The target is a pyridoxamine 5'-phosphate oxidase family protein from Chloroflexota, or possibly one domain of it. Its binding site is built mostly from strands, bordered by loops and a stretch of helix. The binder is a helical miniprotein of 86 residues.

Target sequence: MKQITRNIDLNAARDLLERVPRACIAFAHDDEPWAQPVALVWHDNRYRVGIPQTADLQPDSGQEVVLLVDEGIYFFDLRAIYIRGHVQPTEAPTNVPSGYTWFELLPLKTVAWDYGTLREVNDER

Starting binder: RNLEEIFREILKRPGGPEILSRIRFLIPQIIFLAERDKKRAIDFLKQFVEESGLPREFLEFIVIQLIAALADDDNDEFLEEIRRLQ

Backbone model:
Amino acid sequence: MKQITRNIDLNAARDLLERVPRACIAFAHDDEPWAQPVALVWHDNRYRVGIPQTADLQPDSGQEVVLLVDEGIYFFDLRAIYIRGHVQPTEAPTNVPSGYTWFELLPLKTVAWDYGTLREVNDER
Amino acid sequence: RNLEEIFREILKRPGGPEILSRIRFLIPQIIFLAERDKKRAIDFLKQFVEESGLPREFLEFIVIQLIAALADDDNDEFLEEIRRLQ
Repeated sequence: MKQITRNIDLNAARDLLERVPRACIAFAHDDEPWAQPVALVWHDNRYRVGIPQTADLQPDSGQEVVLLVDEGIYFFDLRAIYIRGHVQPTEAPTNVPSGYTWFELLPLKTVAWDYGTLREVNDER
Repeated sequence: RNLEEIFREILKRPGGPEILSRIRFLIPQIIFLAERDKKRAIDFLKQFVEESGLPREFLEFIVIQLIAALADDDNDEFLEEIRRLQ
């Protein structure tokens, strides 16, 4: 049985956390999955997530969330990284735009992948 | 047929930009649900596909993303069900 994987080493996706081409966060509200765009500042291995003050919902302190950062021209680009963790309120990072409420994300799990890395053996059928 | 062509075709449809915007959030929503309630994660994805009328190639792309994202957890049964959607 062939093994198929698109997972990559986290270092191969490090620039996503530095550039932040696109970031969004998912969390529960009333037992429903909510998602929205966010800002991300990743510095000294600390994740600080900015949620627009205009967002309909904010996570609670201590709530578990999934942060997704992806790249490219379109929504389903070649590389992505998710961080599962819990959030707590924090002060805004320096040199960021106004209009956000800031949380620190304490990571529990991080996974990176690249759509272009997978090779399927059965393309020649 | 590549995903760029599929995206362009969807953007031409009424409601197309809304569909593409929703797809951006679908992946983290499914990842979030999968650890908590795998049946809900499957149902959530199925409902999205039915409501949006996505081309099969696009569903395959979403499924591949989810397999990569969740492969190293204890998700084998969930991933088998996701593969059946293709």

The binder begins with its second helix lying across the target's strands and its fourth beside the target's W113 and Y115. Each round makes several swaps together in the working design, the best binder so far. All structures and outcomes here are computed, and none is measured.

The first round makes L20I, I23L and L33P. The variant's predicted grip on the target is far looser than before, and it cannot be placed reliably. The binder's I23 and L33 originally touch the target's F76 and P33, respectively. Proline lacks the backbone NH that a helix uses for hydrogen bonding, so L33P may distort the second helix, though its effect is not isolated.

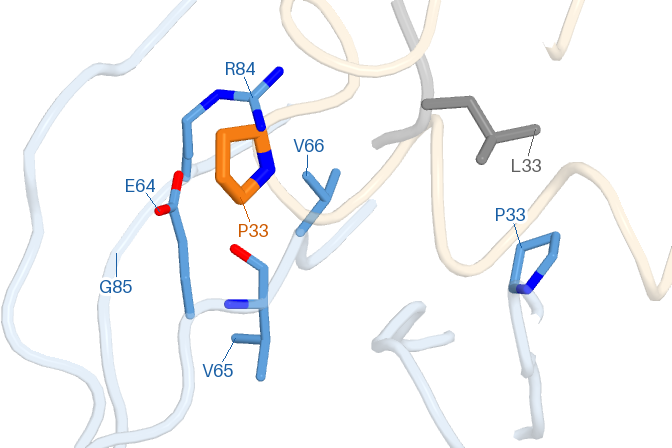
L33P, laid onto the earlier pose near target P33, V66 and R84, with the old side chain gray, the new one orange and target residues blue. The close-ups each come from a single predicted structure, whose polar contacts are dashed; the discussion ignores those that don't recur across predictions.

Next come F25W, I64K and Q65A, which do essentially nothing to predicted binding. The binder's W25 covers the same patch as phenylalanine, target C24 and A35 to P37, and K64 still reaches target L118. A65 trades a hydrogen bond to target W113 for contact with F76 and Y115. With no gain, the working design stays.

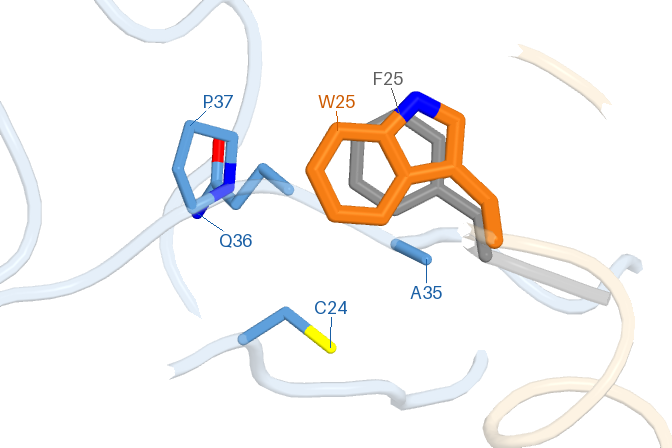
F25W beside target C24, A35, Q36 and P37.

F32Q and A69V probably leave the binder binding much less tightly, with no dependable model of the complex. The binder's F32 ordinarily covers target A26, F27, A28 and V66, a nonpolar surface ill suited to glutamine. Its A69 sits against target Y82 and W113, where branched valine may not fit. Either could explain the loss.

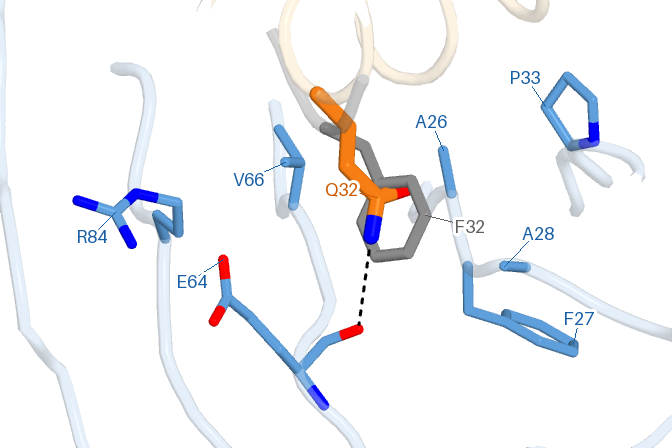
F32Q near target A26, F27, A28 and V66.

Predicted affinity after P28A, Q29A and F32Y stands about level with that of the working design. In a shifted pose, the binder's Y32 keeps the phenylalanine's contacts, adds target V65 and makes a backbone hydrogen bond to target R84. The new alanines give up contact with target C24 and a hydrogen bond to the backbone of target P33. Retaining a ring at position 32 may be what keeps these swaps tolerable.

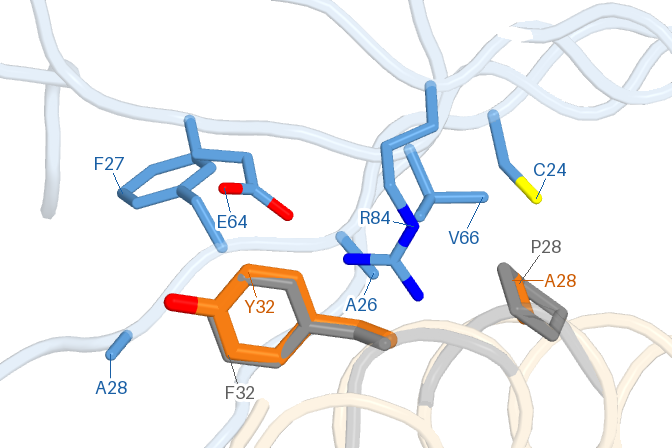
F32Y and P28A among target C24, A26, F27, V66 and R84.

As far as modelled binding goes, E35D with F61K is neutral. The binder's shorter D35 keeps the salt bridge to target R84 and no longer crowds the like-charged E64. In the fourth helix, K61 holds target Y115 but loses F76 and approaches the positive R119. Small gains and losses may cancel.

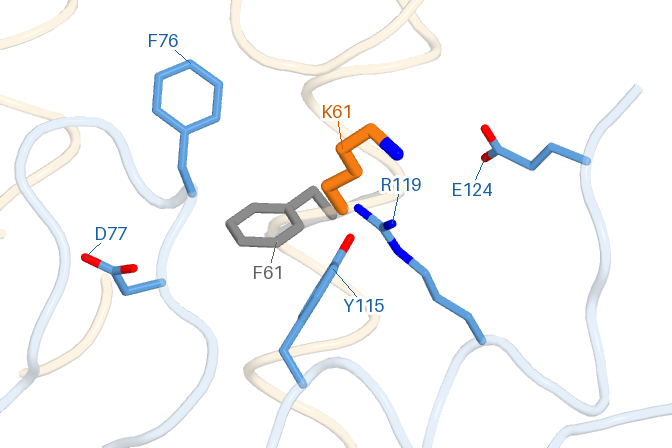
F61K near target F76, Y115 and R119.

With Q29Y, F44M and F58I, the predicted grip is far looser than before. The binder's Y29 still touches target P33 but loses the glutamine's backbone hydrogen bond and its contact with A35. Replacing the binder's two phenylalanines removes contacts with target P33 and F76, and might also disturb packing between its own helices.

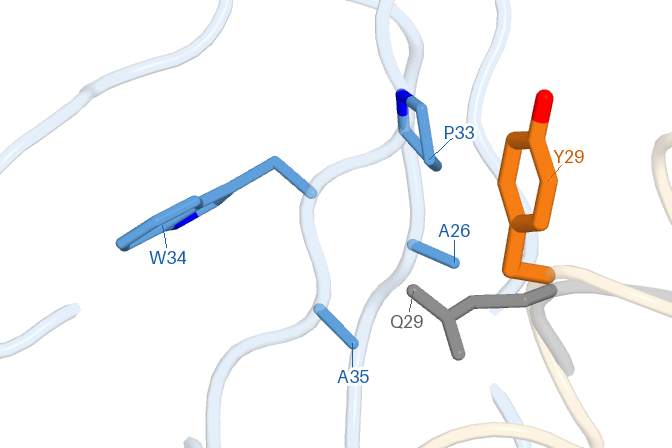
Q29Y beside target P33, W34 and A35.

The combination F7N, Q29M and F58D makes essentially no difference to computed binding. The binder's N7 and D58 give up the aromatic contacts with target Y74 and F76, while flexible M29 lies along target P33 to A35. Losing the ring at position 58, or the hydrogen bond at 29, therefore seems insufficient to explain the previous round.

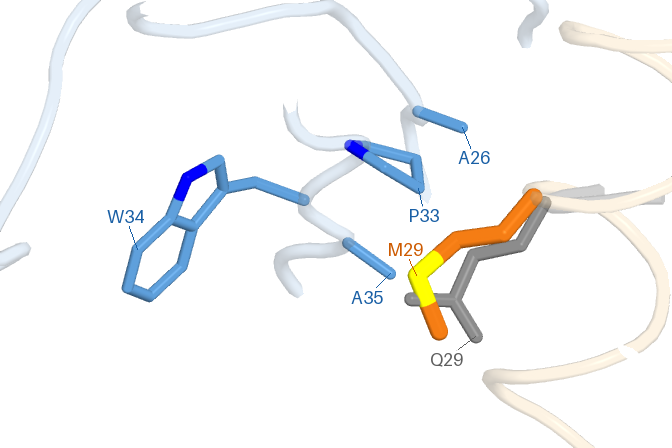
Q29M beside target P33, W34 and A35.

R24Q, F25Y and F61M probably leave the binder binding less tightly. The binder's Q24 meets target R22 in place of F75 and lacks the arginine's hydrogen bond to the A23 backbone. Y25 loses target Q36, and M61 loses target F76. The cost may be spread over these small losses.

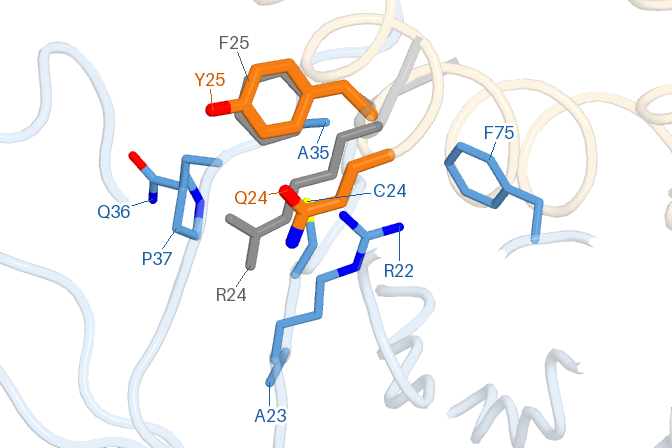
F25Y and R24Q near target R22, A23, C24, Q36 and F75.

After P28I, R40L and L70E, predicted affinity stands far below that of the working design. The binder's I28 touches more of the target's strands than proline does, but neighboring binder residues lose target Q36, V66 and L68, as though its bulk pushes the helix away. In the third helix, L40 cannot replace the arginine's bonds to target D31 and E32. The binder's E70 only grazes the target.

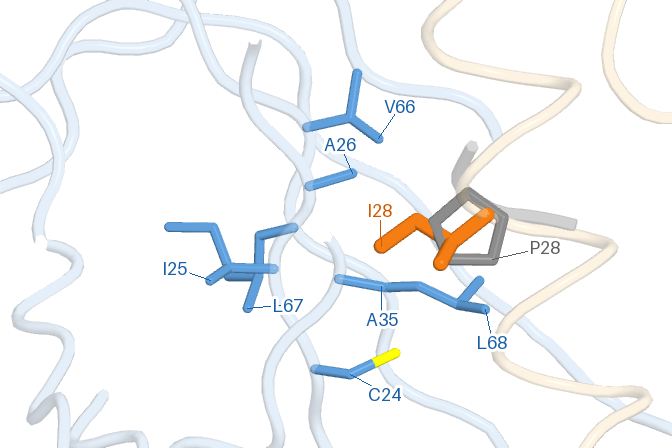
P28I among target C24, A26, V66 and L68.

The pair L20M and A69D is predicted to be highly detrimental, and no trustworthy pose emerges. The binder's L20 only brushes target F75 to begin with, whereas D69 would press a charge against the rings of target Y82 and W113. Together with the valine variant, this suggests a need for a small residue at 69, although neither swap is tested alone.

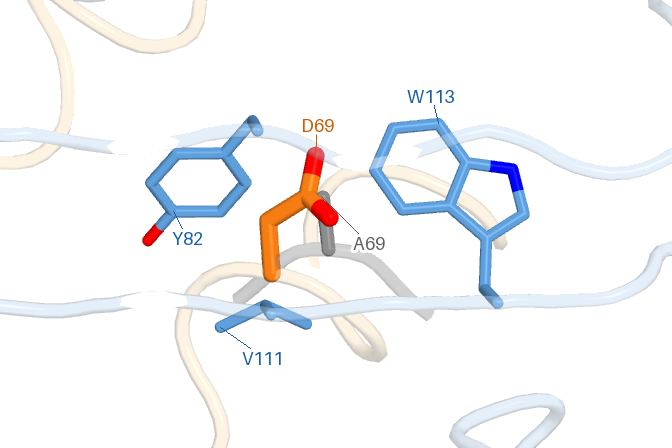
A69D near target Y82, V111 and W113.

The S21A, I31D and R40F variant has a far looser predicted grip, again without a reliable pose. The binder's S21 has no lasting target contact to lose. Its I31, however, nestles against target V66 and Y82, where burying aspartate should be costly, and phenylalanine at 40 cannot make the arginine's polar bonds.

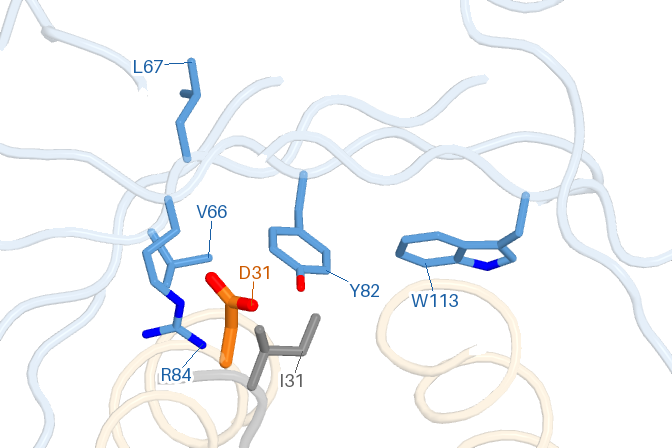
I31D, laid onto the earlier pose, near target V66, Y82 and R84.

Making F25M, L33F and E35I greatly reduces predicted binding and leaves the binder's placement uncertain. All three swaps fall in the second helix. They remove the ring lying over target P37, add bulk beside target P33 and eliminate the salt bridge to target R84. Without a dependable structure, their shares of the loss are unknown.

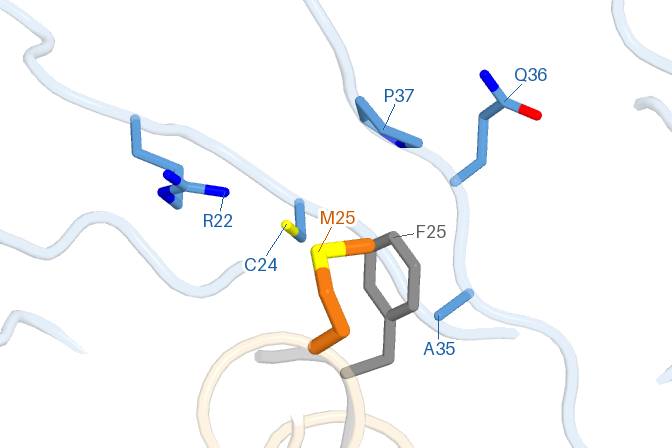
F25M near target C24, A35, Q36 and P37.

F7L and I31M probably leave the binder binding much less tightly. The binder's L7 keeps target F76 but loses Y74, and M31 moves off target V66 toward L68 and W113. Since the more drastic F7N was tolerated in another combination, position 31 is the likelier cause. Shape seems to matter there as well as hydrophobicity.

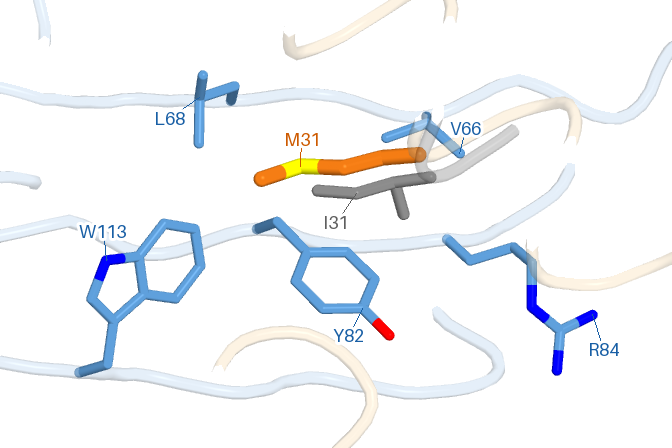
I31M among target V66, L68, Y82 and W113.

Predicted affinity after L11Q, P17E and Q65M stands above that of the working design. The binder's M65 replaces the hydrogen bond to target W113 with nonpolar contact against W113 and Y115. The pose shifts, bringing the binder's I31 to target W113 and its E35 to target Y82. Positions 11 and 17 make no steady target contact before or after, so any contribution is presumably indirect. This variant becomes the working design.

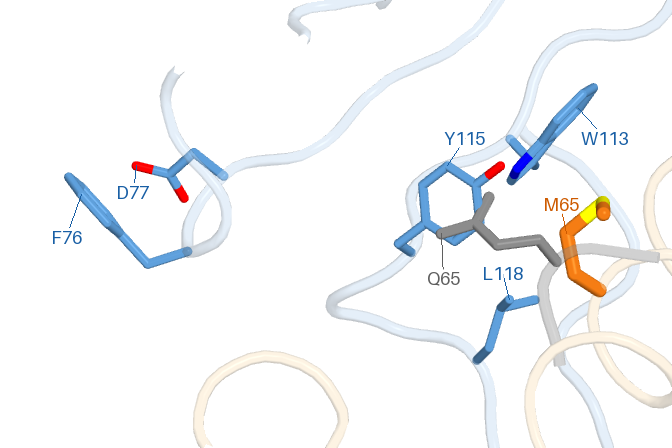
Q65M near target F76, W113, Y115 and L118.

Applied to that design, E35P and M65Q are predicted to be beneficial. The binder's restored Q65 hydrogen-bonds to target W113 again and touches Y115. P35 stays against target R84 but gives up the glutamate's salt bridges to R84 and K109 and its hydrogen bond to Y82. The pose shifts again, and the binder's I31 gains a backbone hydrogen bond to target R84. Proline may reshape the end of the helix favorably, but the reversal at 65 prevents assigning credit. Both swaps carry forward, along with L11Q and P17E.

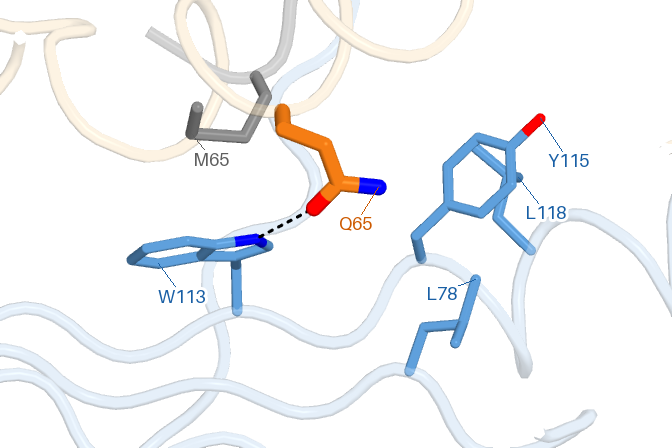
M65Q near target W113, Y115 and L118.

With F7Y, I31V and I67E, the modelled grip is looser than before. The binder's V31 keeps the isoleucine's partners, Y7 adds target F75, and E67 loses only a faint contact with target Q3. These local changes explain little. More telling may be the fourth helix, which loses hydrogen bonds to target W113 and Y82, as well as the contact between binder F61 and target Y115.

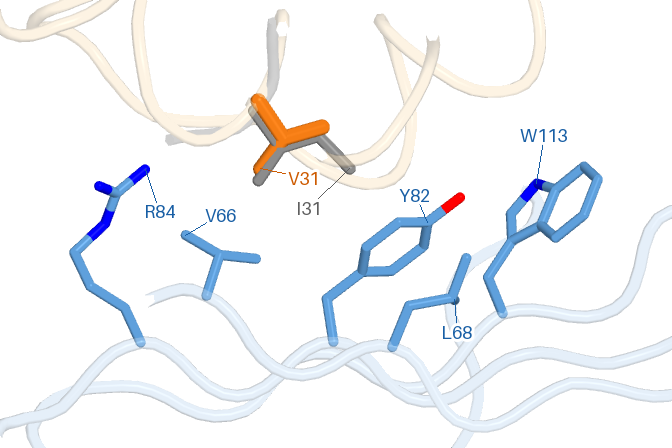
I31V among target V66, Y82 and R84.

The swaps L3A, E4Q and P28K sharply reduce predicted binding. The binder's A3 touches target F76 instead of Y115, and Q4 merely skims target I73. K28 forms salt bridges with target D70 and D77 but comes close to the positive R22, and neighboring binder residues lose target Q36 and V66. The resemblance to the P28I variant suggests that bulk at 28 unseats the helix.

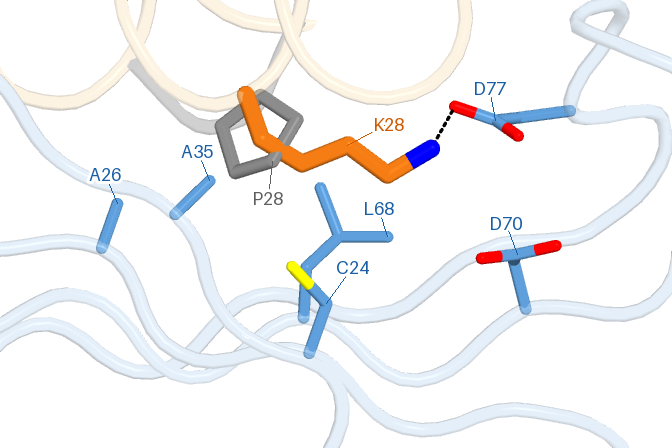
P28K near target C24, L68, D70 and D77.

P28A and F44Q probably leave the binder binding just as tightly. The binder's A28 keeps target L68 and loses C24, as it did earlier, while Q44 largely withdraws from target P33. The binder's R24 picks up a salt bridge to target D70, perhaps compensating. The working design is unchanged.

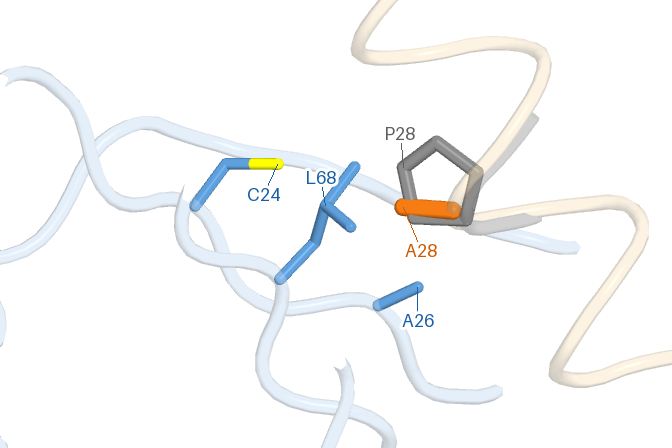
P28A beside target C24, A26 and L68.

The best design overall thus carries L11Q, P17E and E35P. Its predicted binding is far better than that of the starting binder, and its interface is modelled with confidence.

Final binder: RNLEEIFREIQKRPGGEEILSRIRFLIPQIIFLAPRDKKRAIDFLKQFVEESGLPREFLEFIVIQLIAALADDDNDEFLEEIRRLQ

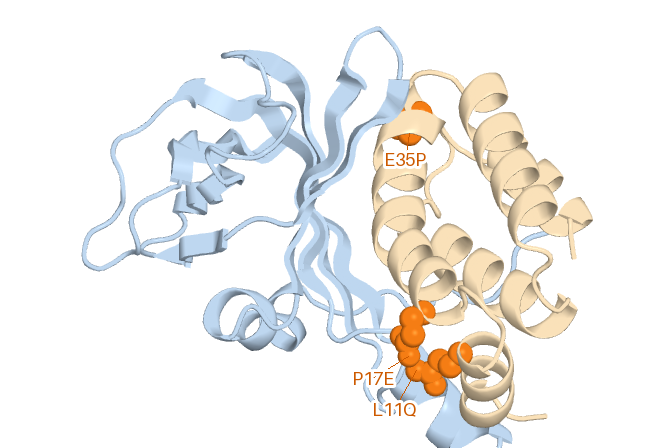
The final complex, with the target pale blue, the binder pale orange and side chains that differ from the start as orange spheres.

The predictions favor a binder whose second helix lays closely fitted nonpolar side chains across the target's strands. That means an aromatic ring at binder position 25 over target C24 and P37, another at 32 over A26 to A28, isoleucine at 31 against V66 and Y82, and a small proline or alanine at 28 beside L68. Binder position 35 needs no salt bridge, and the best design has proline there. At the edges, the favored binder keeps L33 against target P33, R40 bonded to target D31, Q65 bonded to target W113, and a small A69 against target Y82 and W113.

Because the swaps come in groups, the cautions are inferences. The predictions disfavor bulk at binder position 28, charge at 31 or 69, loss of the ring at 25 or 32, proline or phenylalanine at 33, and a nonpolar residue at 40. Extra contacts from one side chain appear to be worth little if its neighbors lose their hold on the target.